User: The target is a bacterial CGGC domain-containing protein.

Target sequence: MVKVGIIRCQQTEDTCPGTSCFVARDHGAAHFQPLGETSVVGFVSCGGCSGRRAVQRAQLLARKGAEVIMLSTCMVRGSYGGTMTCPYIGPMREAIERVTGLPIVNGTH

Starting minibinder: MSEAERKARLLRKLRRMKRQQAEFRQFVMTTVIPLEEKGELSPEMERKVDEEERRHQELVREMYRIERELEQ

Folding the sequences together gives this model.
Amino acid sequence: MVKVGIIRCQQTEDTCPGTSCFVARDHGAAHFQPLGETSVVGFVSCGGCSGRRAVQRAQLLARKGAEVIMLSTCMVRGSYGGTMTCPYIGPMREAIERVTGLPIVNGTH
Amino acid sequence: MSEAERKARLLRKLRRMKRQQAEFRQFVMTTVIPLEEKGELSPEMERKVDEEERRHQELVREMYRIERELEQ
Repeated sequence: MVKVGIIRCQQTEDTCPGTSCFVARDHGAAHFQPLGETSVVGFVSCGGCSGRRAVQRAQLLARKGAEVIMLSTCMVRGSYGGTMTCPYIGPMREAIERVTGLPIVNGTH
Repeated sequence: MSEAERKARLLRKLRRMKRQQAEFRQFVMTTVIPLEEKGELSPEMERKVDEEERRHQELVREMYRIERELEQ
């Protein structure tokens, strides 16, 4: 069973409580499919635009036992059908990988 | 104003905002995060970064709003 930590976009919290991420996890679908059985150790927002706090939160998820960090689809593909992705996604992903040493999955659903 | 003129104005605004965002992104990634990793981010710099992050959260929110408006 793979322990995953999920980071989602803070900008969309008022309209999306993460339902699609957990549906995908429950069915072993989309980006969860290659991981097999998973246990979600935490589901947190990025903490705001720049991604600085997301790096800190990824370290916390790692300390709580996450073996993989998943960046939610709302961050990777953007909100509202994917016309604008998180503008910090590339450097954020690189920093998270550097400070945690964990593999990064680019999406959830 | 015509639909084409409205969209052109929104696109120019969005391009300016994207440039603003890219400058802050570079600062955060090349300066702030490395200092935090070394434990060398001063309290003064941290306060300035926090304030600027709040402004950039608003900037990104407005960018999303403009993107949605352009889709109409």

All structures and binding outcomes here are predictions drawn from modelled interfaces, not measurements.

What does V49W do in the binder's second helix?

Expert: It is predicted to bind more weakly. V49 rests against the target's R52, and tryptophan may be too bulky there, though the mutant cannot be placed reliably enough to tell. The starting design remains the running best.

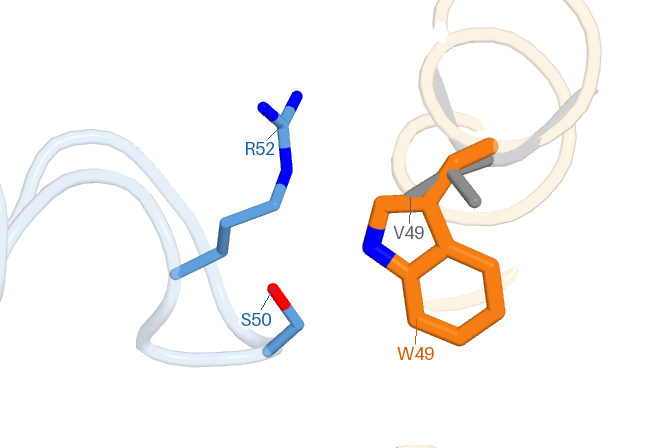
V49W beside target S50 and R52, with the old side chain gray, the new one orange and target residues blue. The close-ups each come from a single predicted structure, whose polar contacts are dashed; the discussion ignores those that don't recur across predictions.

User: What about D50K, next door?

Expert: It is predicted to be harmless. D50 forms salt bridges with target R52 and R53, whereas lysine puts a positive charge near R53. The contacts don't explain why this is tolerated, and it is not kept.

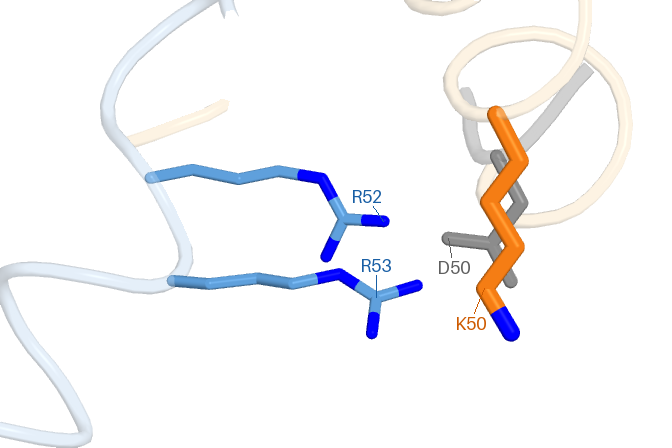
D50K with target R52 and R53.

User: And D50A together with E53Y?

Expert: Predicted affinity falls, so both are dropped. The binder loses acids that pair with the target's arginines, including E53, which also hydrogen-bonds to target S50. The mutant's placement is uncertain, and neither substitution can be blamed alone.

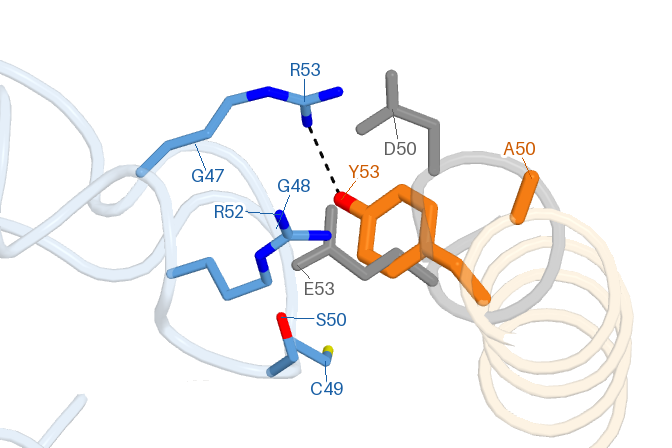
E53Y and D50A near target C49, S50, R52 and R53.

User: How does R25S fare, in the first helix?

Expert: It is predicted to bind more tightly and becomes the running best. Arginine hydrogen-bonds to the backbone of target P87 and lies against Y88 and P91, while serine touches only Y88. Lost contacts don't explain a gain, but a small residue may let the helix settle better.

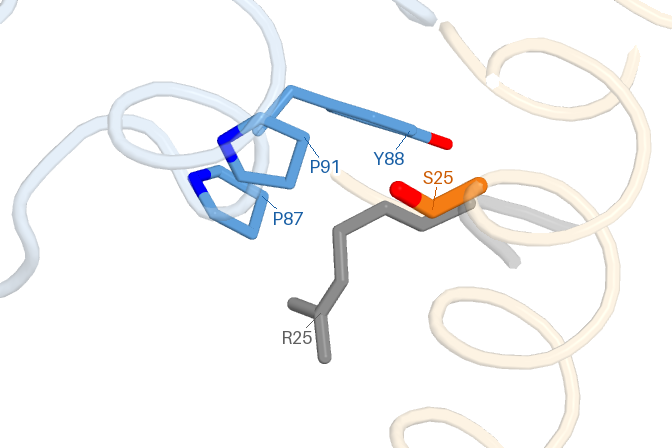
R25S with target P87, Y88 and P91.

User: What happens with V28L?

Expert: Predicted affinity drops, so valine stays. Valine touches target S50 and R52, but leucine reaches only S50, and binder Q57 loses its hydrogen bond to target Q10. The longer side chain may shift how the helices sit.

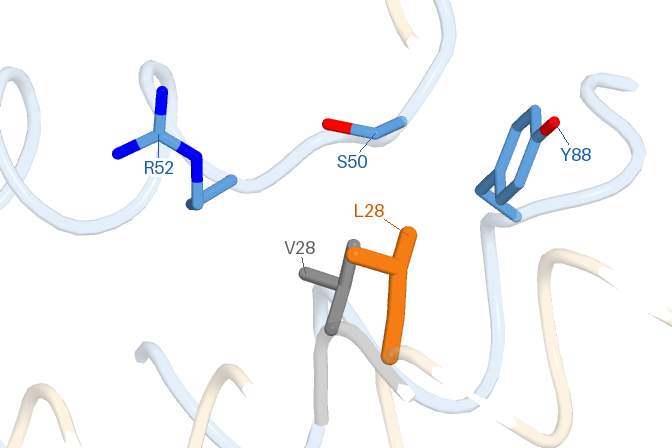
V28L with target S50, R52 and Y88.

User: And V32T?

Expert: Predicted binding is about the same, and it is not adopted. Valine only grazes target R52, while the similarly sized threonine rests against it, and binder Q57 gains contact with target Q11. These additions apparently matter little.

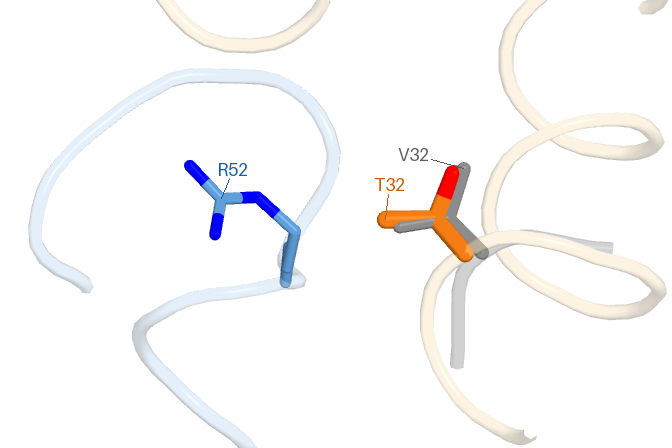
V32T with target R52.

User: What does F24M do?

Expert: It is predicted to be harmful and is discarded. Phenylalanine lies against target S50, but flexible methionine finds no lasting partner. Binder Y64 and R68 gain contacts, while Q57 and R61 lose hydrogen bonds to target Q10 and Q11, suggesting a less favorable seating.

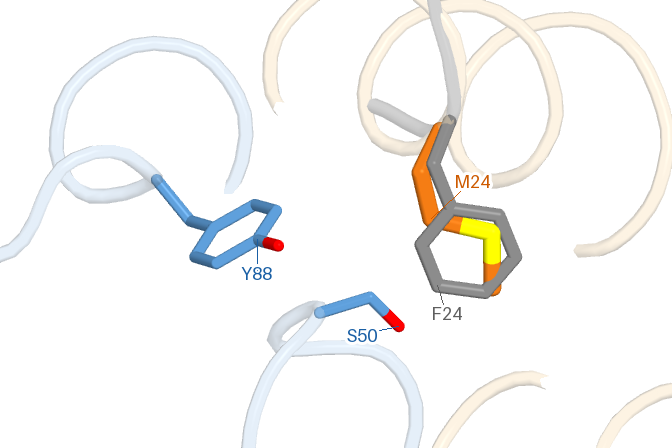
F24M with target S50 and Y88.

User: How about H56I, in the second helix?

Expert: The mutant is predicted to bind more weakly, so histidine stays. Histidine brushes target C49 and Y88, and isoleucine only C49. The effect may be indirect: binder S25, Q26 and M29 gain contacts, but Q21 loses target Y88, and Q57 loses target C49 and its backbone hydrogen bond to Q11.

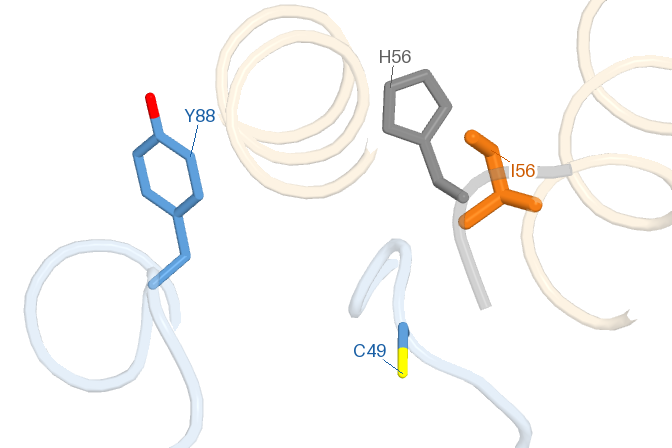
H56I with target C49 and Y88.

User: And Q57T?

Expert: Predicted affinity rises, making this the running best. Threonine gives up glutamine's hydrogen bond to target Q10, keeps the backbone bond to Q11 and the packing against C49, and adds a hydrogen bond to C49's backbone. Its short hydroxyl side chain seems suited to this nearby loop. Binder Y64 also gains a hydrogen bond to the backbone of target T85.

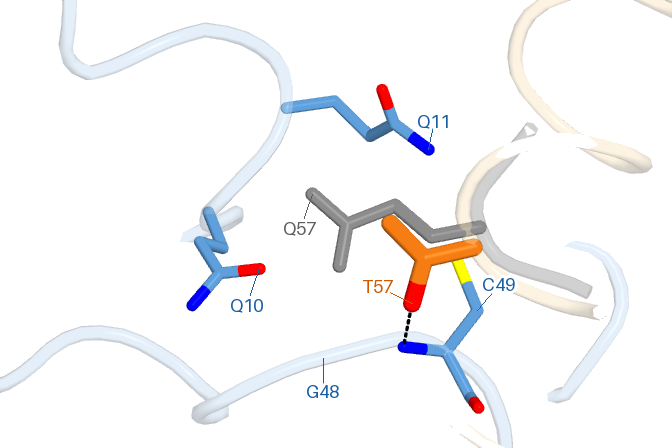
Q57T with target Q10, Q11 and C49.

User: What comes of Q21D, in the first helix?

Expert: Binding is predicted to weaken, and Q21 is retained. Glutamine touches target P87 and Y88 and hydrogen-bonds to P87's backbone. Aspartate hydrogen-bonds to Y88 but loses P87, probably because it is shorter and cannot donate to a backbone carbonyl.

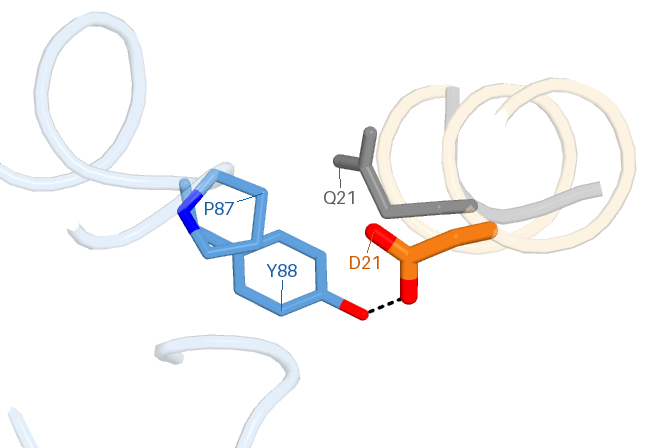
Q21D with target P87 and Y88.

User: What about E53Y alone?

Expert: It is predicted to bind far more weakly and is dropped. In the running best, E53 hydrogen-bonds to target S50 and forms salt bridges with R52 and R53. The mutant has no dependable modelled position, but a bulky neutral ring plausibly suits this positive patch poorly.

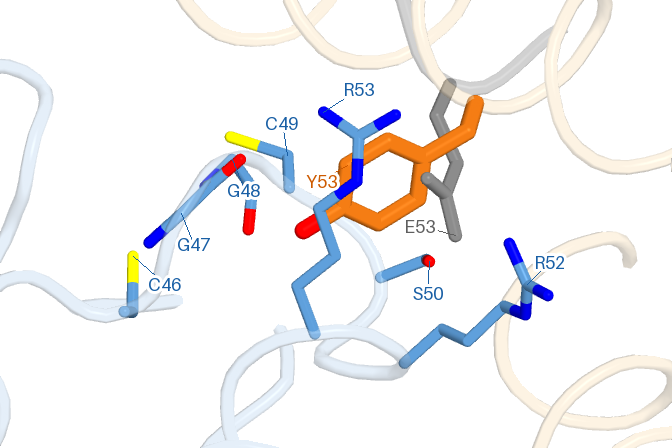
E53Y near target C49, S50, R52 and R53.

User: How does Y64W fare?

Expert: It is predicted to be helpful and joins the running best. Tryptophan keeps tyrosine's contacts with target Q11 and M84 and its hydrogen bond to T85's backbone, trading Y80 and P87 for packing against T85. Elsewhere, binder T57 gains packing on target Q11 as R61 loses it, and binder E53 loses its bridge to target R53. The broader ring may fit this loop better.

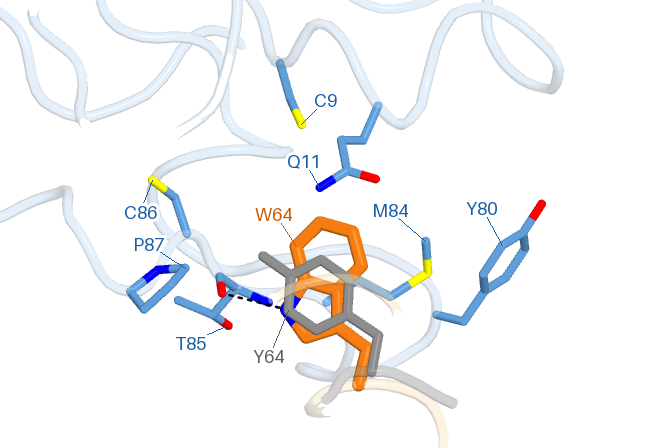
Y64W among target Q11, Y80, M84, T85 and P87.

User: And V49T with W64F?

Expert: Predicted affinity falls, and neither is kept. Threonine touches target R52 as valine does. Phenylalanine still lies against target Q11, M84 and T85 and adds P87, but its ring cannot hydrogen-bond to T85's backbone. That loss is a plausible cause, though the pairing prevents a firm attribution.

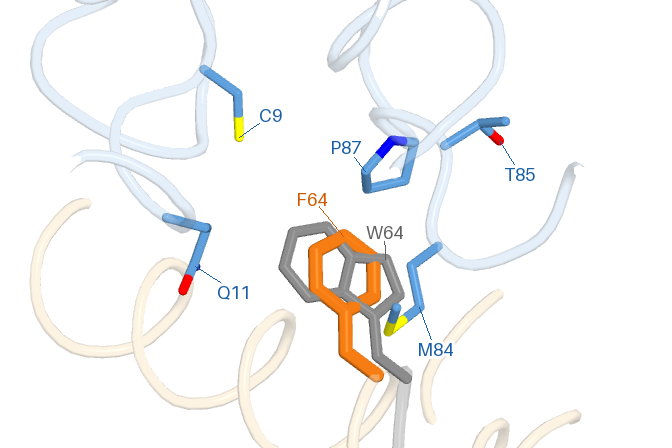
W64F with target Q11, M84, T85 and P87.

User: What do F24N and E67K do together?

Expert: The mutant is predicted to bind more tightly and becomes the running best. Asparagine replaces phenylalanine's packing on target S50 and Y88 with a hydrogen bond to Y88. Lysine grazes target T83, where glutamate has no stable partner, and binder E53 regains its bridge to target R53. The new hydrogen bond may help, but credit belongs to the pair.

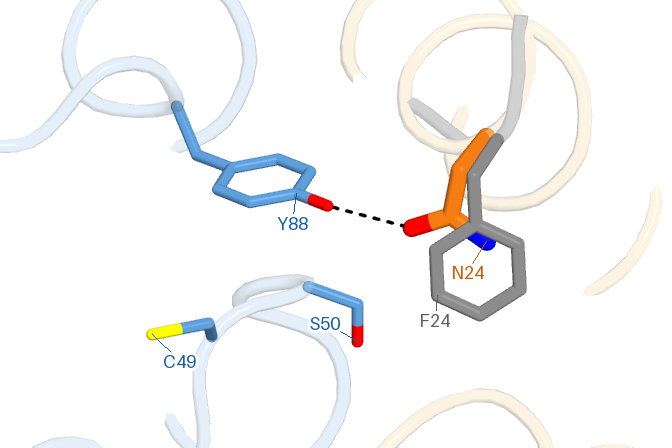
F24N with target C49, S50 and Y88.

User: How about N24R with E36Q?

Expert: Predicted affinity falls sharply, so both are rejected. Arginine only skims target Y88, losing asparagine's hydrogen bond. Glutamine hydrogen-bonds to target R52, but lacks E36's salt bridge to it and its hydrogen bond to target Q56. Either change could matter, and both make the binder more positive against an arginine-rich surface.

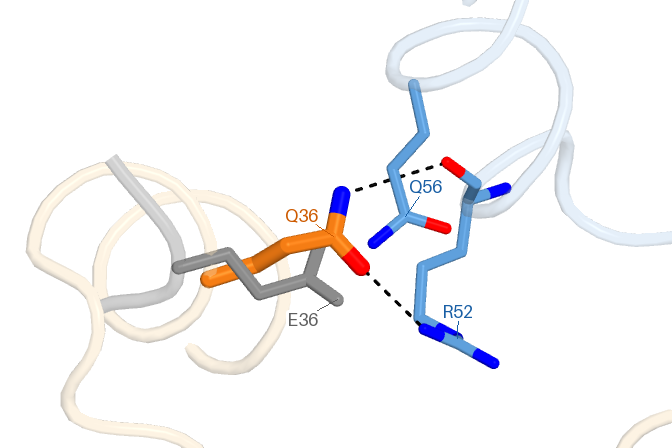
E36Q with target R52 and Q56.

User: And M29Y with H56M?

Expert: Together they are predicted to be helpful, giving a new running best. Tyrosine keeps methionine's contacts with target P91 and M92, extends to A95 and hydrogen-bonds to S50's backbone. M56, like histidine, only brushes target C49 and Y88, and some packing by binder V28, I33 and T57 is lost. A ring on the nonpolar helix with its hydroxyl on the loop is an appealing explanation, but neither substitution is tested alone.

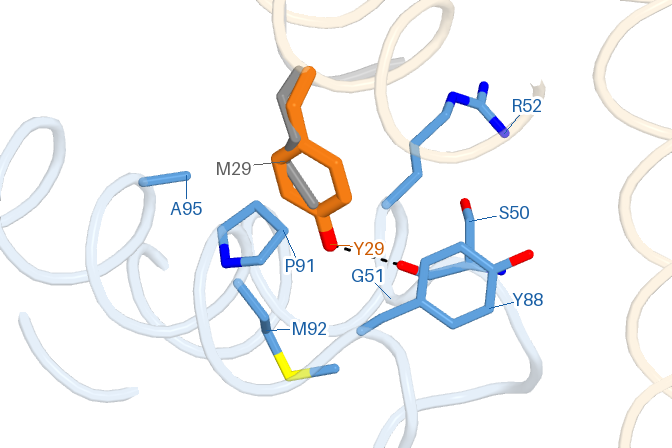
M29Y with target S50, P91, M92 and A95.

User: What does R68K do?

Expert: Predicted affinity is essentially unchanged, and arginine stays. It lies against target Y80 and T83, whereas lysine just grazes T83. Binder E71 switches from packing on T83 to hydrogen-bonding with it, which may compensate.

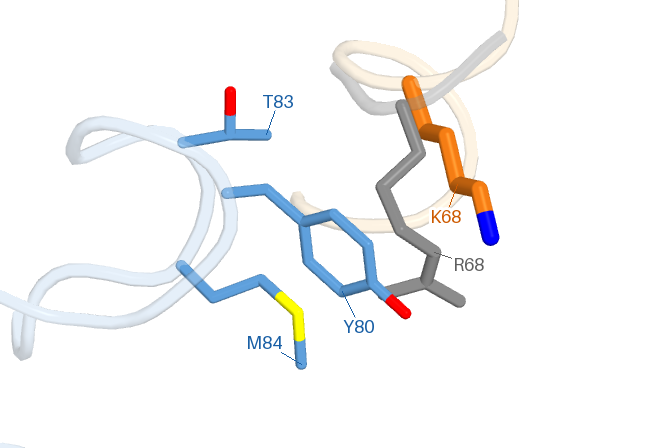
R68K with target Y80, T83 and M84.

User: Which design is best overall?

Expert: The one carrying F24N, R25S, M29Y, H56M, Q57T, Y64W and E67K. It is predicted to bind far more tightly than the start, with a confidently modelled interface.

Final sequence: MSEAERKARLLRKLRRMKRQQAENSQFVYTTVIPLEEKGELSPEMERKVDEEERRMTELVREMWRIKRELEQ

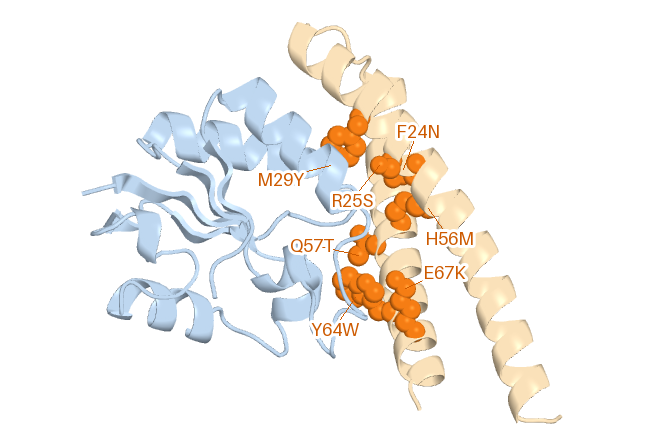
The final complex, with the target pale blue, the binder pale orange and side chains that differ from the start as orange spheres.

User: What does this target want from a binder?

Expert: The predictions favor acids facing the target's R52 and R53. Binder E53 has the clearest support, and E36 probably matters too. Binder E46 and D50 also form salt bridges there, as E37 does with target R98, although position 50 tolerates lysine.

Along the target's loops, they favor side chains that both pack and hydrogen-bond: Q21 at target P87, T57 at target C49 and W64 at target M84 and T85. N24 at target Y88 and Y29 between target S50 and the P91 helix fit this pattern, though each is supported only as part of a pair.

Small residues are favored at binder positions 25, 28 and 49: serine, valine and valine, respectively. Positions 32 and 68 accept conservative substitutions. The predictions argue against extra bulk at 28 or 49, tyrosine at 53, aspartate at 21, methionine at 24 and isoleucine at 56, and against combining arginine at 24 with loss of the acid at 36.